# Side chains at a nanobody's interface with HigB

The target is the mRNA interferase HigB from Endozoicomonas.

Target sequence: MHIIAKKKFVEATQKHPRYADAIMETYQVLSKGSFTDTHVLQRIFKSLERFRYDKDAYIIDISGNHMRLIGIFYFKSQKVFIKHIVDHKEYDQIIKRCRKGGKL

Starting nanobody, numbered sequentially: EVQLVESGGGLVQPGGSLRLSCAASDYTSSIVLMGWYRQAPGKGREFVAAIFDDGSTYYADSVKGRFTISRDNSKNTVYLQMNSLRAEDTAVYYCAAYVWSPKKGFYWGQGTQVTVSS

Predicted structure:
């Protein structure tokens, strides 16, 4: 898929160097793969969940659930917009914001 | 297995320039990302610049407008052009690469010293 923006992965590896290998593995699998729908995507990313507060947003676990990727997936155009790559503390803050009607 | 060899470090006055090179020794590996990190004495390793296999580049805020990363895919070599050098740029500069195949992971060079001193 075409990844928008790749900088999110670079920033995440800086901020979370312990998980840098897993973050970049997720990048490469998404970048080089073609995923026609959520069922195909979930066969590769078993942890795939819908993000409750945005219809096209999905969550992928990275490094055994230590990190989470939140992205907006457009399967027809094979594009993914990376919104966040975060640890659980930051993820909880995002959830609290979205639950109150804030932006993703 | 990929081996990364840095060169081009040295002593330079403030405002000067240096060009670092990093050659990857394995032509069969799929290298997704190459870049530069630096470590000053008593500090953690910090990101400087990276370039993806599609040519996309990213820079730390502290070096934007002064440093330029580029690569020559025919030689598996990445370059860091460092201009307008400052004392705070003094560090050991490490080349890094993320390899997809055959053995996934980040690989690191041994480092090259850059010293900016008046």
């Amino acid at each position: 898929m075409h990844i928008i923006a790749k900088k999110k992965f670079v920033e995440a590896t800086q901020k979370h160097p312990r998980y840098a290998d897993a973050i970049m593995e997720t990048y490469q699998v998404l970048s080089k793969g073609s995923f026609t729908d959520t069922h195909v995507l979930q066969r590769i990313f078993k942890s795939l969940e819908r993000f409750r507060y945005d219809k096209d947003a999905y969550i992928i676990d990275i490094s055994g659930n230590h990190m989470r990727l939140i992205g907006i997936f457009y399967f027809k155009s094979q594009k993914v917009f990376i919104k966040h790559i975060v640890d659980h503390k930051e993820y909880d803050q995002i959830i609290k914001r979205c639950r109150k009607g804030g932006k993703l | 297995e990929v081996q990364l060899v840095e060169s081009g470090g040295g002593l330079v006055q403030p405002g000067g320039s240096l060009r670092l090179s990093c050659a990857a020794s394995d032509y069969t590996s799929s290298i997704v990302l190459m870049g530069w990190y630096r470590q000053a004495p008593g500090k953690g390793r910090e990101f400087v610049a990276a370039i993806f296999d599609d040519g996309s580049t990213y820079y730390a805020d502290s070096v934007k407008g002064r440093f330029t990363i580029s690569r020559d895919n025919s030689k598996n070599t990445v370059y860091l052009q460092m201009n307008s050098l400052r004392a705070e740029d003094t560090a050991v500069y490490y080349c890094a690469a993320y390899v997809w195949s055959p053995k996934k992971g980040f690989y690191w060079g041994q480092g090259t010293q850059v010293t900016v001193s008046s």

All structures here were modelled, and every effect on binding is a prediction rather than a measurement.

## CDR1 and CDR2 against the target's helices

The first candidate carried L33F, and its predicted hold on the target was looser than that of the starting design, the initial reference. The binder's Leu33, in CDR1, packed against target Met24, and phenylalanine did the same. The larger ring found no new partner, though the contacts did not explain the loss.

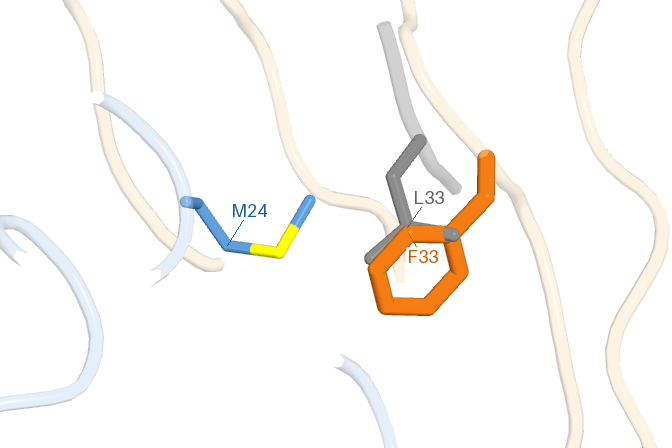
L33F beside target Met24, with the old side chain gray, the new one orange and target residues blue. These views use one predicted model apiece and draw its polar contacts as dashes; the discussion ignores those that don't recur across predictions.

The F52Y candidate was likely to bind far less avidly than the reference. In CDR2, Phe52 had rested against target Lys6, Val10 and Tyr27, but with tyrosine no reliable complex emerged. The added hydroxyl may have been buried without a hydrogen-bonding partner.

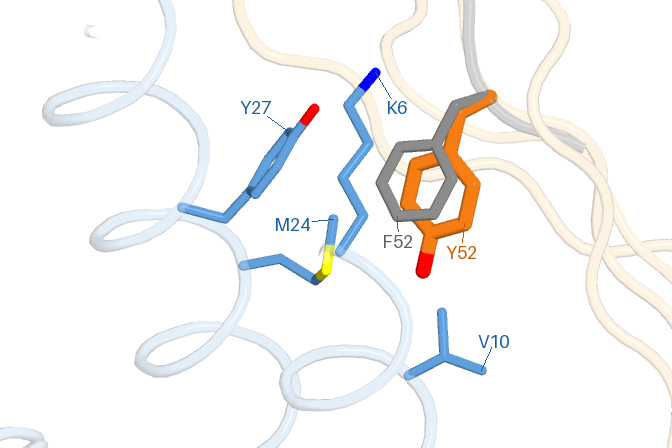
F52Y laid onto the earlier pose, with target Lys6, Val10, Met24 and Tyr27.

## CDR3 around target Glu25

With K104L, the nanobody was predicted to bind much less tightly. Its Lys104 had formed a salt bridge with target Glu25, and the leucine variant could not be placed with confidence. Leaving that carboxylate beside an uncharged hydrocarbon was a plausible cause.

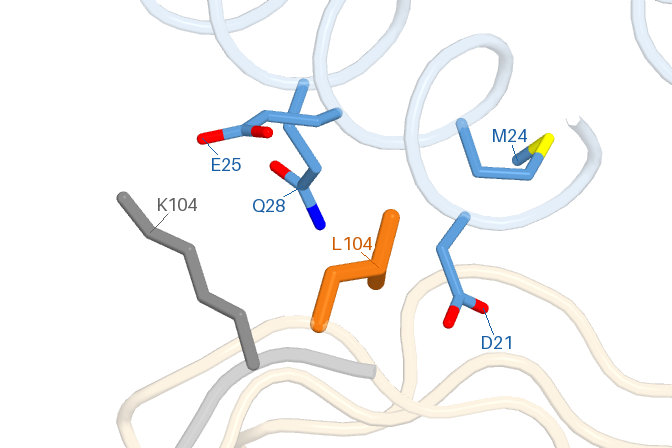
K104L with target Asp21, Met24, Glu25 and Gln28.

For Y98W, the computed verdict was a gain. The binder's Tyr98 had packed only on target Met24, whereas tryptophan also reached Glu25 and Gln28 and hydrogen-bonded to Asp21. An indole offers both a broad face and an NH donor, which probably suited this mixed surface. Although binder Val32 lost target Gln28 and binder Asp53 lost its salt bridge to target Lys32, this candidate became the reference.

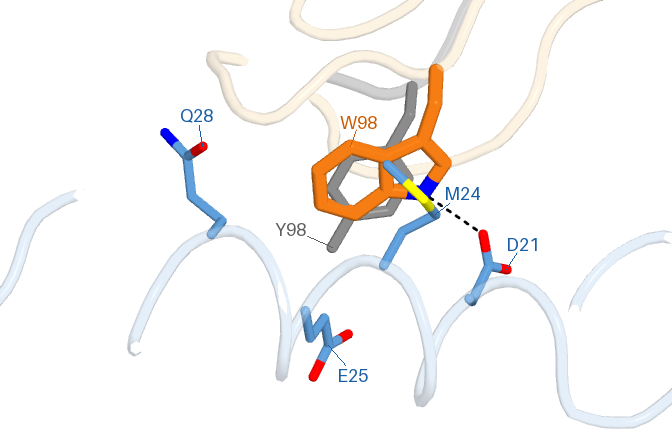
Y98W with target Asp21, Met24, Glu25 and Gln28.

## The aromatic rim of CDR2 and CDR3

Y58F, W98Y and W100F together loosened the predicted hold greatly, leaving no dependable pose. In the reference, Tyr58 had lain against target Lys6 and Lys7, and Trp100 against target Glu25 and Gln28. Reversing the Trp98 gain probably contributed, but the three effects could not be separated.

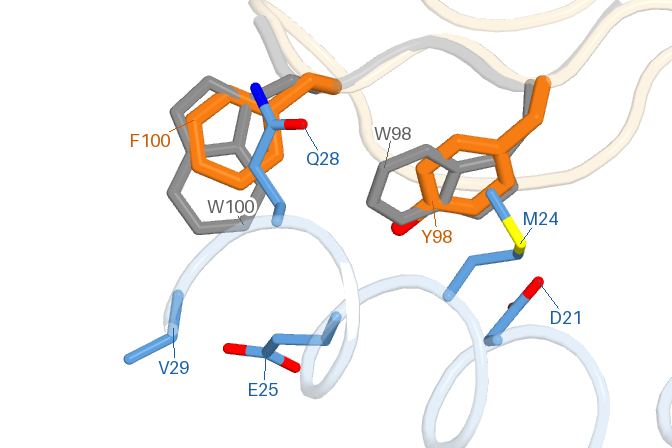
W98Y and W100F with target Asp21, Met24, Glu25, Gln28 and Val29.

The Y58W candidate was expected to bind less avidly than the reference. The binder's new ring kept target Lys7 but exchanged Lys6 for Val10, suggesting that extra bulk shifted the packing without improving it.

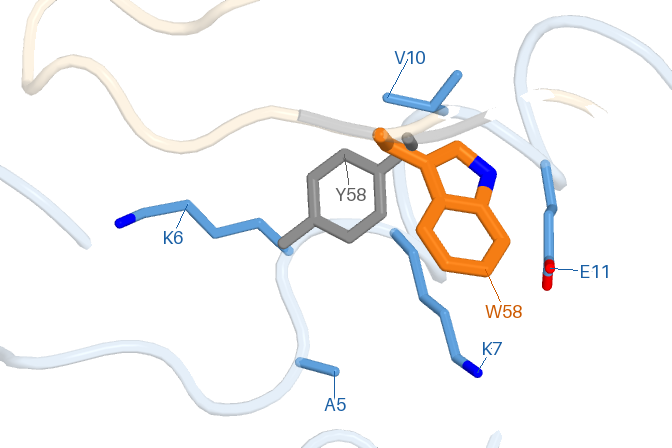
Y58W with target Ala5, Lys6, Lys7, Val10 and Glu11.

F106A was modelled as binding far less tightly. Phe106, in CDR3, had covered target Thr13, Ala20 and Met24 while its backbone hydrogen-bonded to Asp21. With alanine, no convincing arrangement was found, presumably because a methyl group could not cover that largely nonpolar patch.

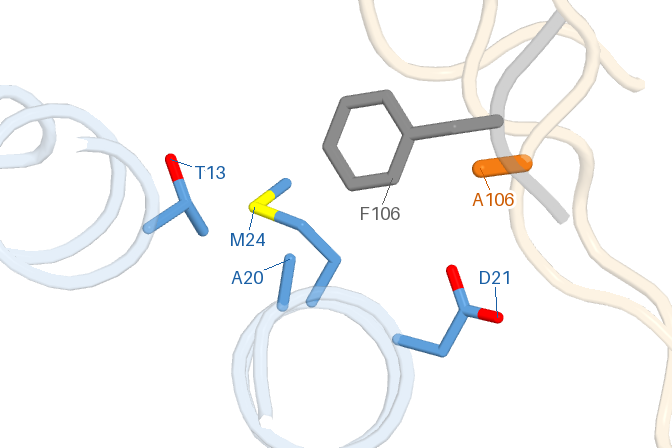
F106A with target Thr13, Ala20, Asp21 and Met24.

For L33W, S56F and F106Y combined, the predicted verdict was a large loss. The binder's Phe56 packed on target Lys6, which serine had only grazed, but its Tyr58 lost that lysine. Position 33 lost target Val10, and position 106 lost target Thr13 and the backbone bond to Asp21. Enlarging three side chains may have disturbed the fit, with no single one identifiable as the cause.

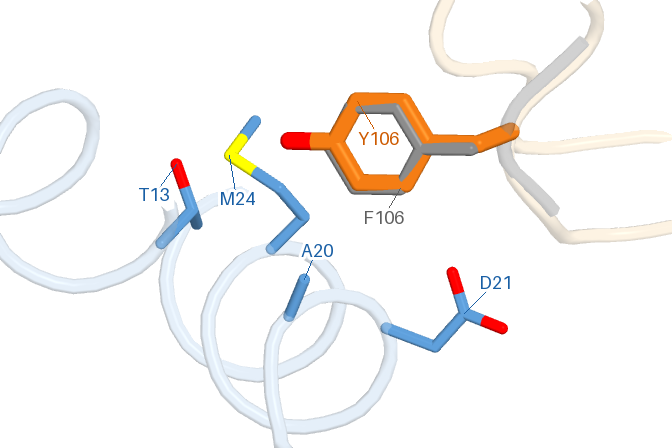
F106Y with target Thr13, Ala20, Asp21 and Met24.

The combination Y59D, K104R and F106W tightened the predicted hold and became the reference. The binder's Arg104 preserved the salt bridge and packing with target Glu25. Its Trp106 covered target Thr13, Ala20 and Met24 without the backbone bond to Asp21, while position 59 made no lasting contact before or after. Elsewhere, binder Arg45 and Phe47 gained backbone hydrogen bonds with target Gln14, and binder Asp53 recovered target Lys32. The benefit belonged to the three mutations as a set.

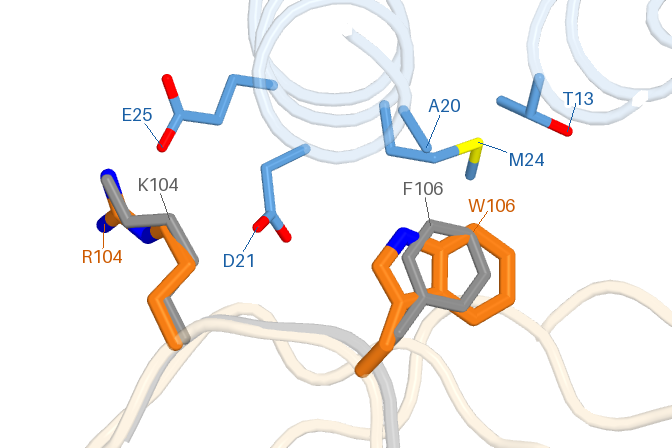
F106W and K104R with target Thr13, Ala20, Asp21, Met24 and Glu25.

## The surface around target Val10 and Tyr27

The F52W candidate was likely to bind about as well as the reference and was not retained. Tryptophan kept target Lys6, Val10 and Tyr27 and added Met24, while framework Phe47 stopped packing on target Gln14. Since this larger ring fitted, tyrosine's earlier trouble probably lay in its hydroxyl more than its size.

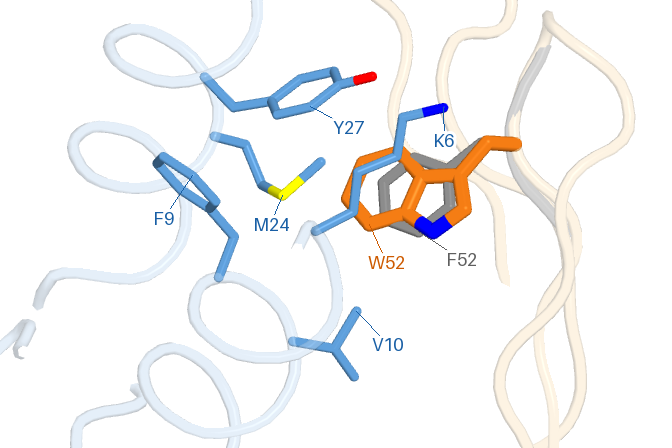
F52W with target Lys6, Phe9, Val10, Met24 and Tyr27.

With D54Y, Y58V and W100F, predicted binding was far weaker, and the complex had no trustworthy geometry. These mutations removed the binder's Asp54, which paired with target Lys6, and its Tyr58, which now packed on target Lys7, Val10 and Glu11 and hydrogen-bonded to Glu11. They also shrank the ring against target Glu25 and Gln28. Any of these could have mattered.

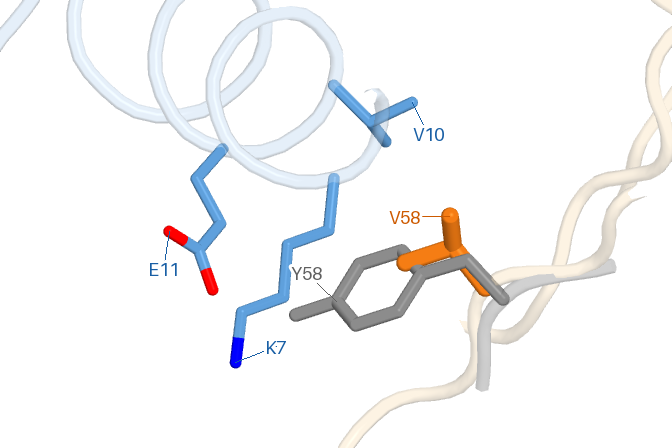
Y58V laid onto the earlier pose, with target Lys7, Val10 and Glu11.

L33F, tried on the current reference, received a neutral computed verdict and was set aside. Phenylalanine added target Val10 to leucine's Met24 contact, while binder Tyr58 lost its packing on target Glu11. The same mutation had been unfavorable earlier, so its effect apparently depended on the surrounding residues.

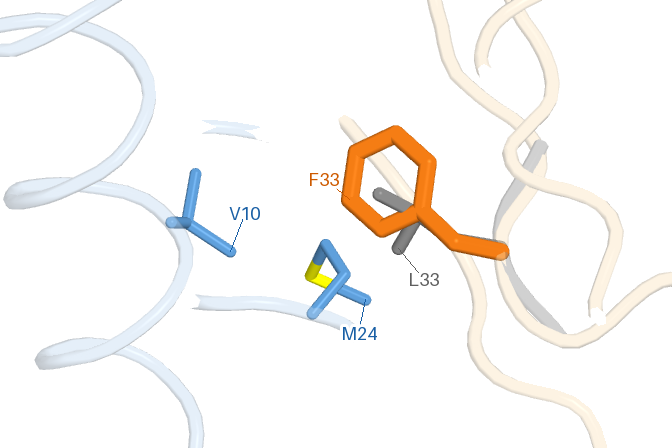
L33F with target Val10 and Met24.

F52L, S56T and R104Q together gave a looser predicted hold. The binder's Leu52 no longer reached target Val10, and Thr56, like serine, only brushed target Lys6. Its Gln104 traded the salt bridge with target Glu25 for a hydrogen bond to Asp21, and the backbone bonds with target Gln14 disappeared. Losing charge at 104 again accompanied a decline, although it was not isolated here.

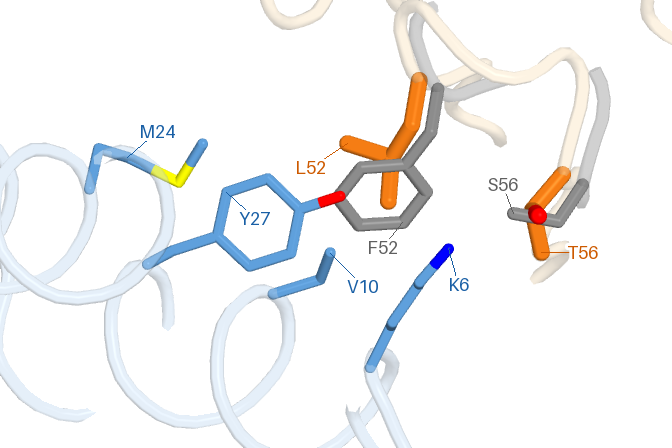
F52L and S56T with target Lys6, Val10, Met24 and Tyr27.

The V32N candidate was expected to bind far less avidly. Val32, in CDR1, had packed against target Tyr27, and with asparagine the pose became uncertain. An amide gives up favorable contacts with water on burial and probably found little compensation beside that ring.

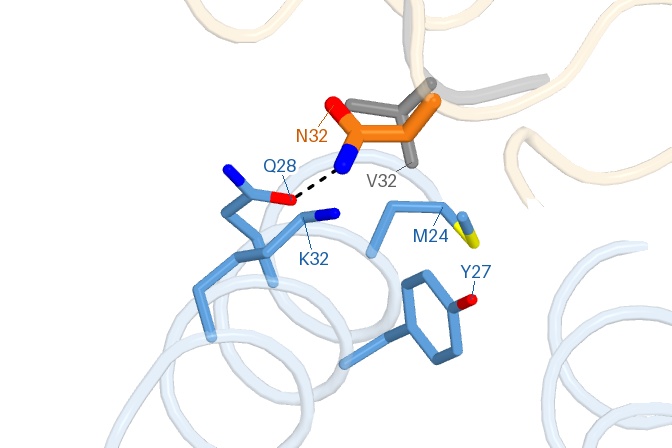
V32N with target Met24, Tyr27, Gln28 and Lys32.

## CDR2 beside target Lys6 and Lys7

The candidate bearing F52L, D54P and Y58I was predicted to bind much less tightly. Its Leu52 kept all of phenylalanine's partners, but Pro54 lost the salt bridge to target Lys6, and Ile58 lost target Lys7 and the hydrogen bond to Glu11. Binder Asp53 picked up target Lys6, while the backbone bonds with target Gln14 vanished. Proline's rigid backbone may have reshaped the loop, though the mutations shared the result.

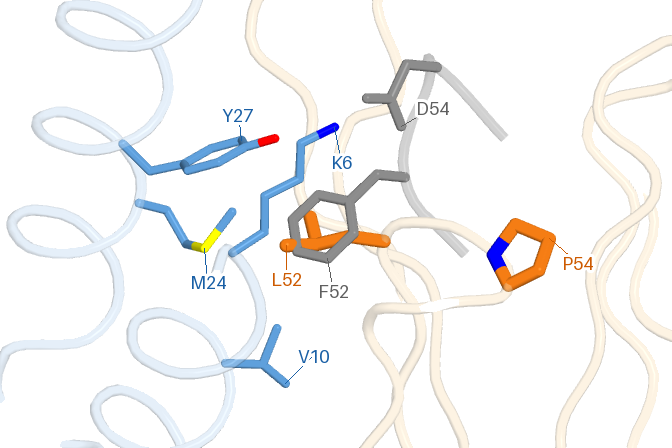
F52L and D54P with target Lys6, Val10, Met24 and Tyr27.

For Y58V alone, the predicted verdict was a gain, making it the reference. Valine gave up tyrosine's contacts with target Val10 and Glu11 and packed on Lys6 and Lys7. Target Lys7 also acquired a backbone hydrogen bond with binder Asp59 and a salt bridge with framework Asp61, although some contact with target Gln14 was lost. The compact side chain may have let this stretch settle against the lysine. The earlier collapse involving Y58V therefore pointed toward D54Y, W100F or their combination with it.

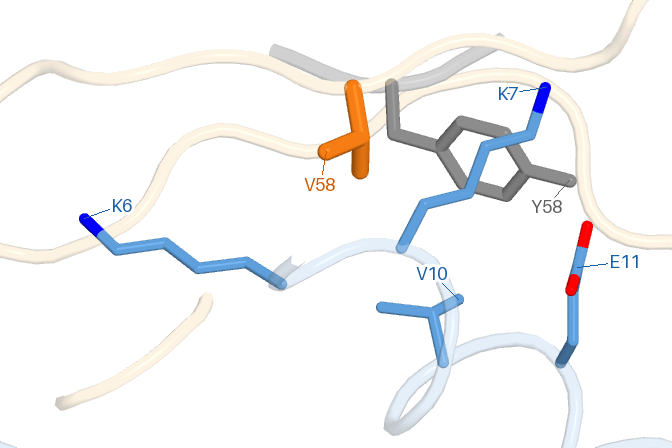
Y58V with target Lys6, Lys7, Val10 and Glu11.

## Contacts at target Met24 and the flanking lysines

W98L loosened the predicted hold sharply, and no credible pose remained. The binder's Trp98 had packed on target Met24 and Glu25 and hydrogen-bonded to Asp21. Leucine offered neither a broad ring nor a donor, consistent with the predicted order of tryptophan over tyrosine, and with leucine faring poorly.

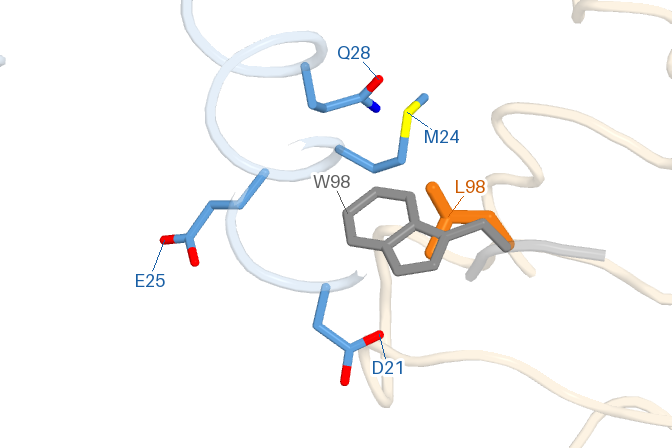
W98L with target Asp21, Met24, Glu25 and Gln28.

The candidate with L33W, D53E and V58Y was likely to bind far less avidly than the reference. Its Trp33 still met target Met24, and its Glu53 still paired with target Lys32. Tyr58 regained target Val10 and Glu11, but the bonds from binder Asp59 and Asp61 to target Lys7 were lost. That fitted the advantage inferred for valine, though the other mutations may have added to the loss.

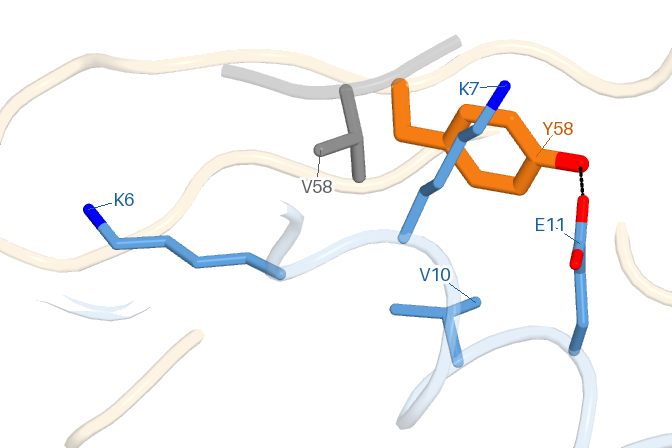
V58Y with target Lys6, Lys7, Val10 and Glu11.

## The interface as a whole

The best design carried Y58V, Y59D, Y98W, K104R and F106W. It was predicted to bind far better than the start, with a confidently modelled interface.

Final sequence: EVQLVESGGGLVQPGGSLRLSCAASDYTSSIVLMGWYRQAPGKGREFVAAIFDDGSTVDADSVKGRFTISRDNSKNTVYLQMNSLRAEDTAVYYCAAWVWSPKRGWYWGQGTQVTVSS

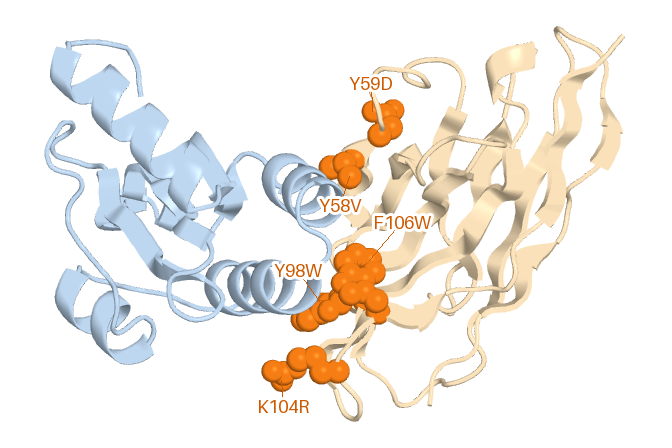
The final complex, with the target pale blue, the binder pale orange and side chains that differ from the start as orange spheres.

The predictions favored a nonpolar center on the binder: Val32 against target Tyr27, Leu33 against Met24, and Phe52 or tryptophan against Lys6, Val10 and Tyr27. In CDR3 they favored large aromatics, with Trp98 spanning target Asp21, Met24 and Glu25, and tryptophan or phenylalanine at 106 covering Thr13, Ala20 and Met24. Trp100 stayed against target Glu25 and Gln28, although it was never changed alone.

Around that center, the favored design matched charges. Binder Arg104 faced target Glu25, while binder Asp53, Asp54 and Asp61 faced target Lys32, Lys6 and Lys7, respectively, and a compact valine at 58 accompanied the added bonds to Lys7. The predictions argued against asparagine at 32, tyrosine at 52, tryptophan at 58, small or aliphatic replacements at 98 and 106, and loss of the positive charge at 104.